Designing a nanobody against a GGDEF domain-containing protein

A phenylalanine sits on a helix of our target, a GGDEF domain-containing protein from Campylobacterales, offering a flat, water-avoiding ring in a site that also holds leucines, isoleucines and charged residues. The structures and binding effects described here are all computed, and none is measured.

The target sequence is: MATEFFPLESLHALIAHHIALIDRFDPYASQEFSLLFLKLDNFDNMELKKSIQIIFRDSDIIFNYGDNYIILLPKTDWNGAFELLSGLQEFLDQKLQDSIVTYPDDGESADELLANFKKVVKKSYGIDLKI

The starting nanobody is: QVKLQESGGGLVQPGGSLRLSCASSVPVKNVFFLGWYRQAPGKQRELVAGIMRREFVRYADSVKGRFTISRDDAKNTVFLQMNSLTTEDTAVYYCNAMKYSHFTSNSYWGQGTQVTVSS

This is the structural model for those sequences.
């Protein structure tokens, strides 16, 4: 079951906190997590938007970005996030771009990860994220 | 390992009905996505019907009102009821399941069952 929506202003702090927890409790296993941008503002996905929380795990963190979403996916590598996007794309019969970054490969701090996330989203959708 | 096995395909006249079944080696109530896809000769595989998280159901426009996806959690089985069949429904039908767990996200496919709609 999906979690509550978090304010966008908490994004950086939640990422930094998640990295700190990984460093404390899983230093040898090198746990990964991903950030994902979902562009669902194209219209007629209102049924999905009412149910967006059902899609994600209770450990996933959903942020509103206008009519779109930023999602933090704990314990999910790039391939796991890509498989989720692929399933959503096929289910919706809509093209969804690979707007995914993964800790630690795409950044080892919240600042680095978010900087690369902005680049990926800009490349994929032409959107300048204000995060 | 998730194993999916389709059955119920066959030859049917236009206007007829078929019910496809997909037996799953894992509980169907706990999977992220369950879907039926089809592939006609020379065409790309397309989603026919799907259930996401038990609650969100989608149908391709070409089958709305004629096809119904359903599930039997006790039997770990997904069904596709196909009514008012036309020759355009002739294809191999595939069952698909996707798990999205704390540790993994995997997509699994059955081997397919042939549906042929012909006079």
């Amino acid at each position: 079951m999906a979690t509550e929506f978090f304010p966008l202003e908490s994004l950086h702090a939640l990422i930094a906190h998640h990295i700190a927890l990984i460093d404390r409790f899983d230093p040898y296993a090198s746990q990964e997590f991903s950030l994902l941008f979902l562009k669902l503002d194209n219209f007629d996905n209102m049924e999905l938007k009412k149910s967006i929380q059902i899609i994600f795990r209770d450990s996933d963190i959903i942020f509103n970005y206008g009519d779109n979403y930023i999602i933090l996916l704990p314990k999910t590598d790039w391939n796991g996030a890509f498989e989720l996007l692929s399933g959503l794309q096929e289910f919706l019969d809509q093209k969804l771009q690979d707007s995914i970054v993964t800790y630690p490969d795409d950044g080892e701090s919240a600042d680095e990860l978010l900087a690369n996330f902005k680049k990926v989203v800009k490349k994929s959708y032409g959107i300048d994220l204000k995060i | 390992q998730v194993k999916l096995q389709e059955s119920g395909g066959g030859l049917v006249q236009p206007g007829g009905s078929l019910r496809l079944s997909c037996a799953s080696s894992v509980p169907v109530k706990n999977v992220f996505f369950l879907g039926w896809y089809r592939q006609a000769p020379g065409k790309q595989r397309e989603l026919v019907a799907g259930i996401m998280r038990r609650e969100f159901v989608r149908y391709a426009d070409s089958v709305k009102g004629r096809f119904t996806i359903s599930r039997d959690d006790a039997k770990n089985t997904v069904f596709l009821q196909m009514n008012s069949l036309t020759t355009e429904d002739t294809a191999v039908y595939y069952c698909n399941a996707m798990k999205y767990s704390h540790f993994t996200s995997n997509s699994y496919w059955g081997q397919g069952t042939q549906v042929t709609v012909s006079s």

Numbering runs sequentially along each chain, not by an antibody scheme, so the phenylalanine is target F91. Edits always concern the binder and are made on the parent sequence, the best design so far. The starting nanobody has no reliably modelled position on the target.

Under G50V+M52I+R58I, all in the CDR2 loop, predicted binding is worse. Three branched, greasy side chains leave the binder still without a settled pose, so there are no dependable contacts to interpret.

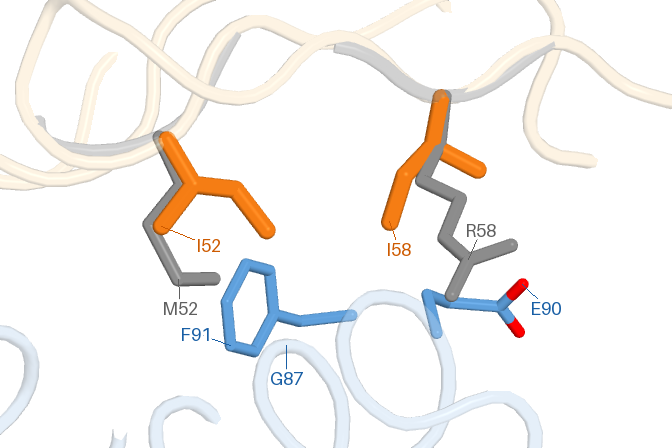
R58I and M52I near target G87, E90 and F91, with the old binder laid onto the new pose, old side chains gray, new ones orange and target residues blue. Dashes in these pictures mark polar contacts in a single prediction; the discussion ignores those that don't recur across predictions.

The predicted affinity conferred by M52L+R58S trails that of the parent sequence. Trading a flexible methionine for leucine and a long, charged arginine for serine again yields no trustworthy placement to explain the result.

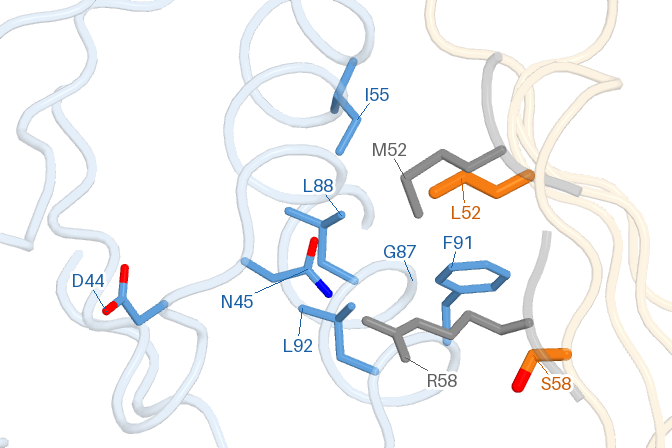
M52L and R58S near target I55, L88, F91 and L92.

Given F33I+M52L+R54D, modelled binding rises sharply. A defined pose appears: binder I33, in CDR1, rests against target G87 and F91, and binder L52 also meets F91, while binder D54 makes no lasting contact. Two aliphatic side chains plausibly suit the ring, and glycine leaves room for a close approach, but no single edit can claim the gain. This becomes the parent sequence.

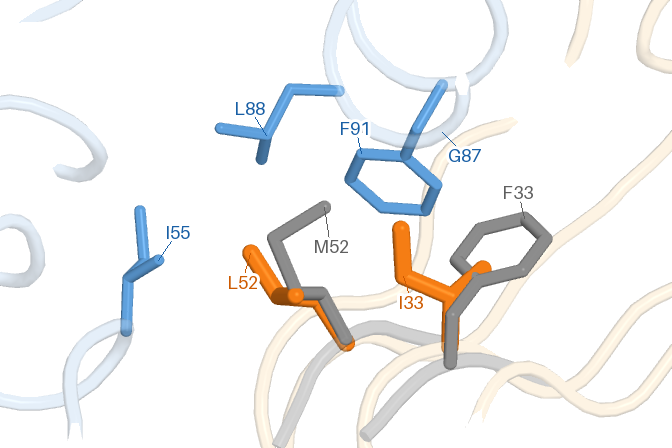
M52L and F33I with target I55, G87, L88 and F91.

The G50D+R58E+F103D variant is predicted to be a much weaker binder than the parent sequence, and its pose becomes uncertain. In the parent, binder R58 hydrogen-bonds to the backbone of target F91 and lies against F91 and L92. Binder G50 grazes F91, and binder F103, in CDR3, grazes target K75. New acids near a greasy ring and target E90 may be costly to bury.

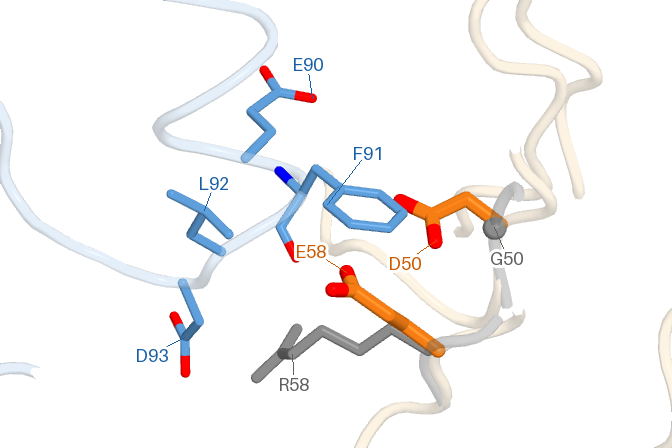
R58E and G50D near target E90, F91, L92 and D93, with the variant laid onto the earlier pose.

Under R53W+R58K, computed binding is far worse, with no dependable pose. Binder R53 in the parent hydrogen-bonds to the backbones of target I54 and I55 and leans on I54. A rigid tryptophan is unlikely to reproduce those bonds, although lysine may also substitute poorly for binder R58 despite keeping its charge.

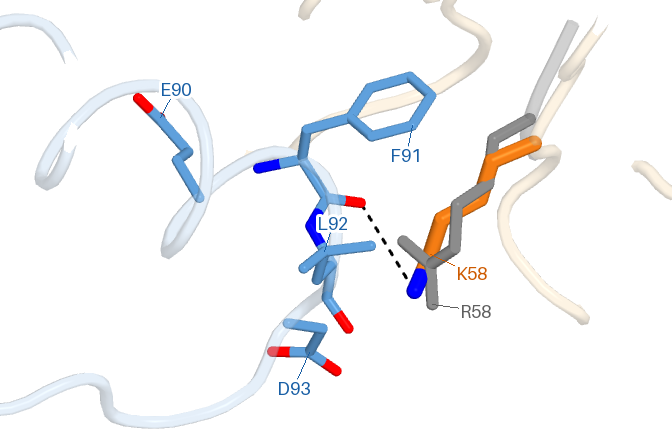
R58K beside target E90, F91, L92 and D93.

The expected affinity conferred by F32L+F56Y exceeds that of the parent sequence. Binder F32 touches target I55, L84 and L88, whereas the smaller leucine keeps only I55. At binder position 56, tyrosine adds a hydroxyl, and contact shifts from target E47 and S51 to L48. Binder I33 now reaches target L88 and binder L52 reaches target I54, so the benefit may come from neighbors fitting more snugly. Both edits are carried forward.

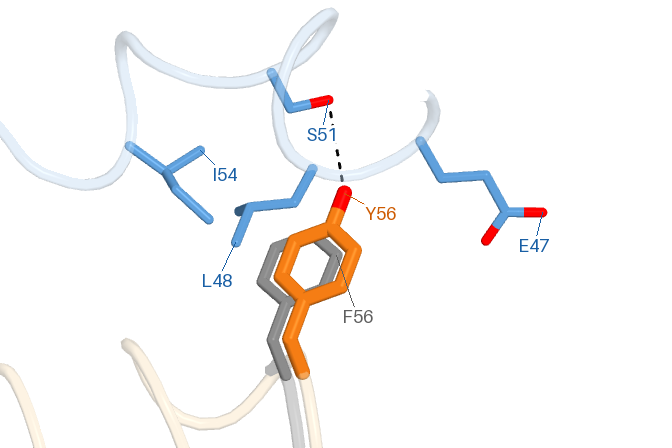
F56Y with target E47, L48, S51 and I54.

With R53T+Y56F+S105D, predicted binding drops steeply and the placement is no longer reliable. Threonine is probably too short for the backbone bonds of binder R53, and the reversal at 56 removes the tyrosine lying on target L48. In CDR3, aspartate replaces binder S105, which hydrogen-bonds to the backbone of target G80, close to acidic E83. Any of these could contribute.

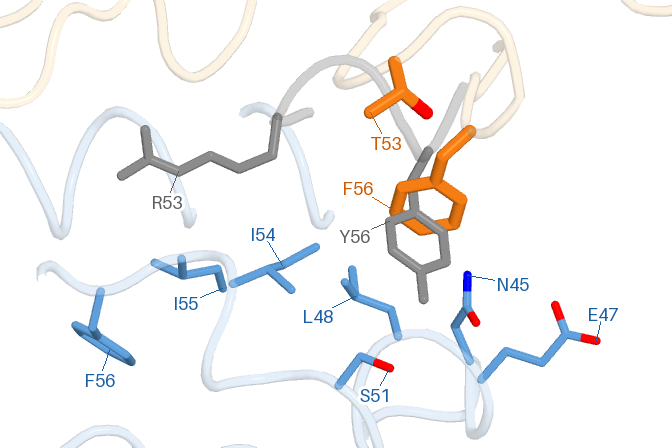
Y56F and R53T near target L48, S51, I54 and I55, with the variant laid onto the earlier pose.

The R58Y+S105N variant is modelled as a much weaker binder than the parent sequence. Binder Y58 still touches target F91 but lacks the arginine's backbone bonds to F91 and L92. Binder N105 gives up target G80 and rests on E83, and binder L52 loses target I54. Both new residues can form hydrogen bonds, yet neither keeps the old ones, a reminder that geometry matters as well as chemistry.

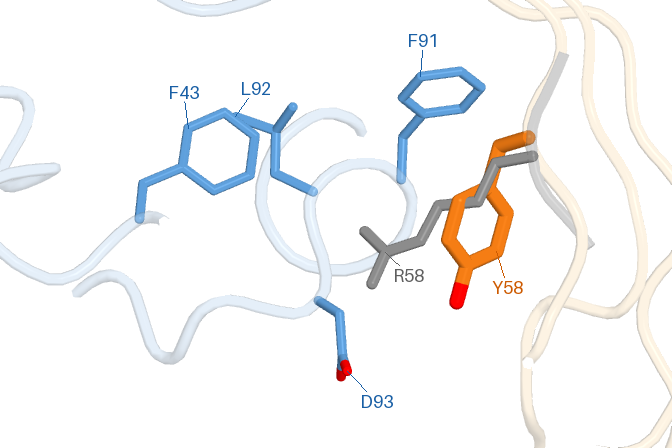
R58Y with target F43, F91, L92 and D93.

Under R58S+F103D, predicted binding is better. Binder S58 keeps contact with target F91 while surrendering both backbone bonds, and binder D103 lets go of target K75, which the phenylalanine touches. Binder L47, in the framework, gains contact with target E90. These contacts do not readily explain the gain, though a small residue at 58 may let the framework settle closer. Each edit has appeared in a losing design, so context matters. The pair joins the parent sequence.

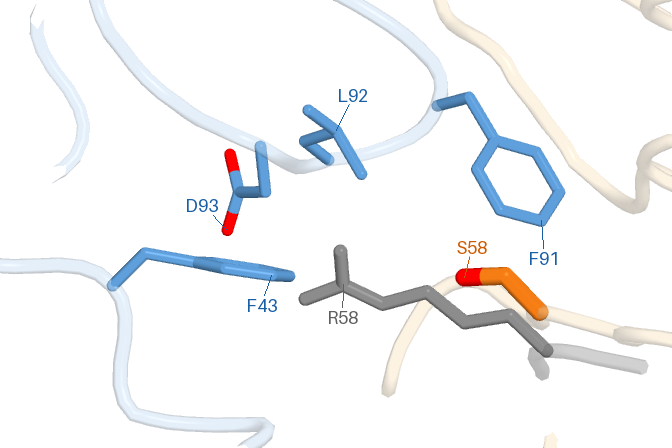
R58S with target F43, F91, L92 and D93.

The computed affinity conferred by H102G+N106R, both in CDR3, roughly equals that of the parent sequence. Binder H102 only brushes target R57, and the glycine forms a backbone hydrogen bond to it, but binder S101 loses its own bond to that residue. Binder R106, like the asparagine, hardly reaches target E83. Gains and losses seem to cancel, and the parent stays.

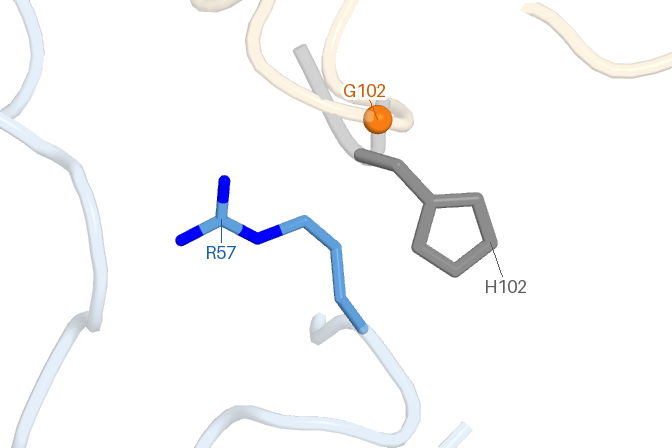
H102G beside target R57.

Given E55G+Y100R, expected binding falls a long way. Binder E55 has only a glancing contact with target I54 to lose. Binder Y100, in CDR3, lies against target F56, R57 and L84 and hydrogen-bonds to R57 and D60. Arginine keeps L84, forms a salt bridge with D60 and bonds to target T76 and the P74 backbone, but abandons F56 and R57. The new polar links apparently cannot make up for the ring's fit and for packing lost at target I54.

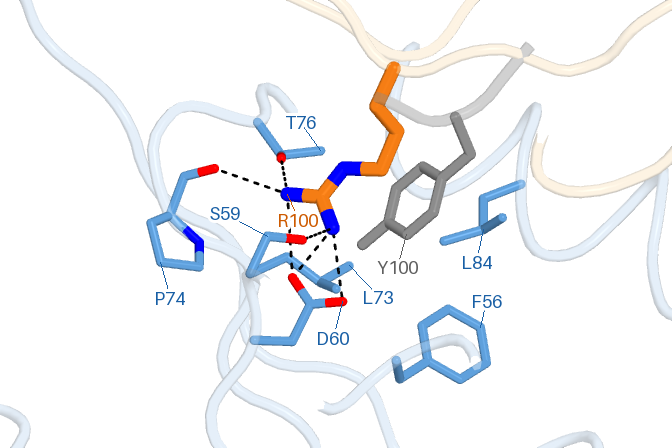
Y100R with target F56, D60, P74, T76 and L84.

The V57T+M98L+S105L variant is predicted to bind far more weakly than the parent sequence. Binder position 57, in CDR2, skims target F91 either way. Binder M98, in CDR3, spans target E83 and L84, while leucine keeps only E83. Binder L105 reaches L84 but cannot supply serine's hydroxyl bond to target G80. Binder L52 and Y56 also lose target I54, suggesting a disturbance across the interface.

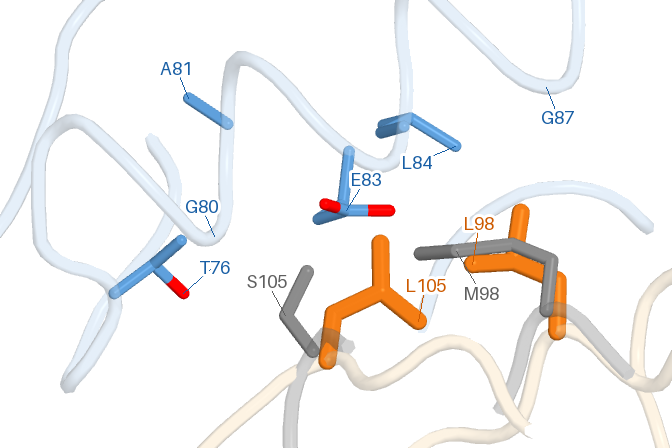
S105L and M98L with target G80, E83, L84 and G87.

Under V31F+Y100R+S105L, modelled binding is far worse, and no convincing pose remains. Binder V31, in CDR1, has no steady target contact, so the effect of a ring there is unclear. The likelier cause is removing binder Y100 and S105 together, along with their bonds to target R57, D60 and G80.

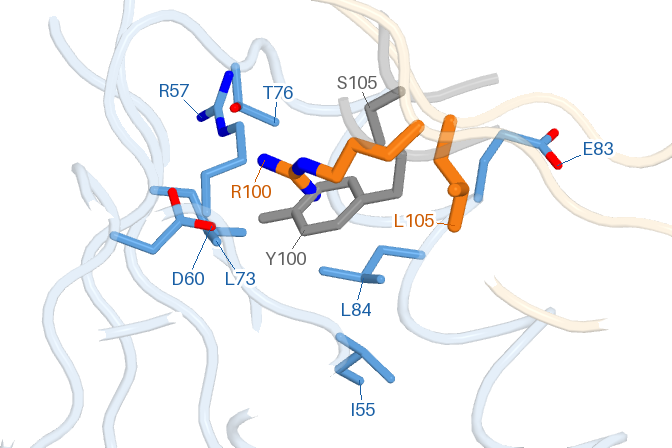
Y100R and S105L near target R57, D60, T76, E83 and L84.

The predicted affinity conferred by V57T+Y100R falls far short of that of the parent sequence. Binder T57 remains at the fringe of target F91. Binder R100 again pairs with target D60 and now touches L73, but the tyrosine's contacts with target F56, R57 and L84 disappear. Binder L47 also leaves target E90 and F91. A salt bridge, it seems, does not guarantee a better interface.

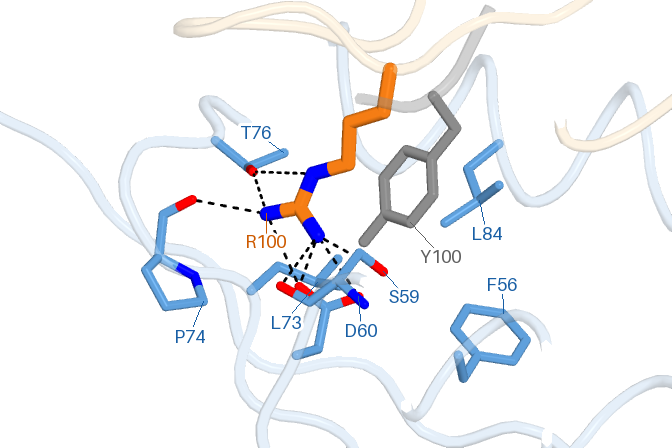
Y100R with target F56, D60, L73, P74, T76 and L84.

With L52A+D103A, computed binding drops heavily and the binder has no secure placement. Binder L52 bridges target I54, I55 and F91, tying two helices together, and alanine's methyl group is probably too small for that job. Binder D103 has no persistent contact, making the lost leucine the more plausible cause.

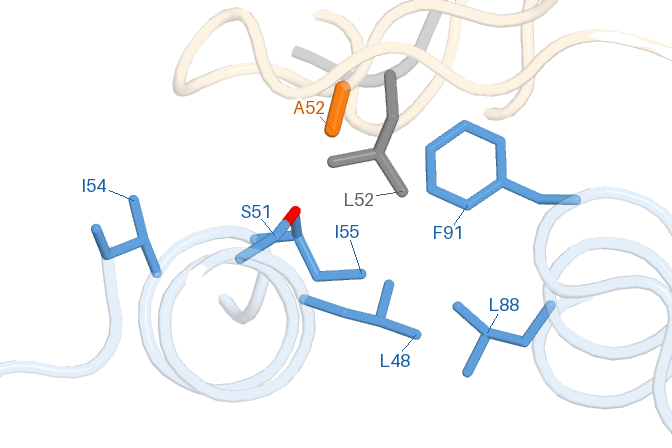
L52A among target I54, I55, L88 and F91.

The V57T+S107A variant is expected to be a much weaker binder than the parent sequence. Before and after, binder position 57 only grazes target F91, and binder position 107, in CDR3, only grazes target E83. These contacts leave the result unexplained. Further away, binder L52, R53 and Y56 all stop packing against target I54, which suggests an indirect shift of CDR2.

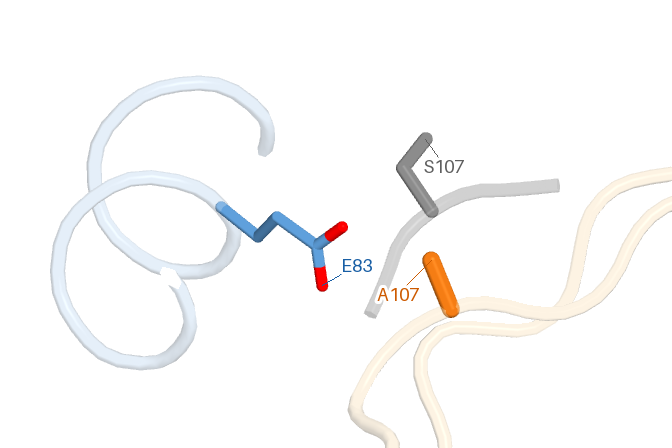
S107A beside target E83.

Under H102G+S105L, predicted binding is far worse. Binder G102 makes no steady contact this time. Binder L105 lies on target E83 and L84 in place of the serine's bond to G80, and binder M98 loses E83. Since H102G is tolerated alongside N106R, suspicion falls mainly on S105L, whose bulk may displace its neighbors.

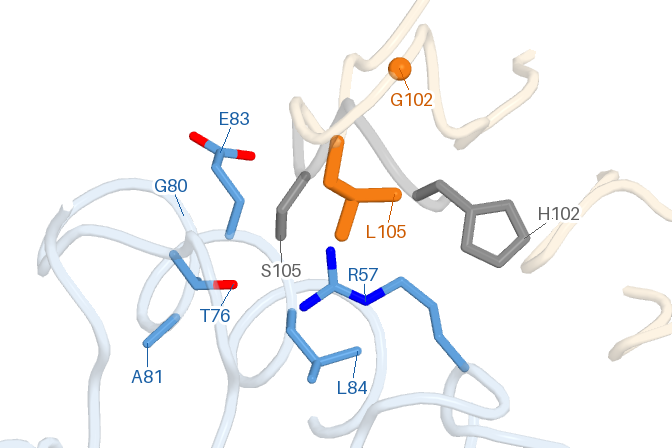
S105L and H102G near target R57, G80, E83 and L84.

The best design overall carries F32L+F33I+M52L+R54D+F56Y+R58S+F103D. It has a confidently modelled interface and is predicted to bind far better than the starting nanobody.

Its sequence is: QVKLQESGGGLVQPGGSLRLSCASSVPVKNVLILGWYRQAPGKQRELVAGILRDEYVSYADSVKGRFTISRDDAKNTVFLQMNSLTTEDTAVYYCNAMKYSHDTSNSYWGQGTQVTVSS

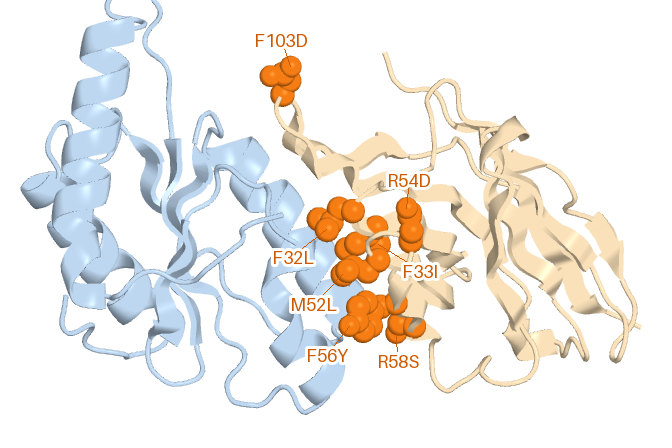
The whole final complex, with the target pale blue, the binder pale orange and side chains that differ from the start shown as orange spheres.

What, then, does this target want? The predictions favor medium-sized aliphatic side chains at binder positions 32, 33 and 52, covering target I54, I55, G87, L88 and F91. Binder Y56 extends that cover to target L48, a small serine suffices at 58, and framework Y37 and L47 rest on target E90. Around this greasy center, they favor well-placed hydrogen bonds: binder R53 to the target I54 and I55 backbones, binder Y100 to target R57 and D60, the binder S101 backbone to target R57, and a small serine at 105 to target G80. Binder M98 lies across target E83 and L84.

The predictions disfavor shrinking binder L52, replacing R53, trading Y100 for arginine, enlarging S105, and introducing V57T, as well as combinations that loosen CDR2 from target I54. Because every edit is tested in company, these preferences are inferences from the pattern across designs.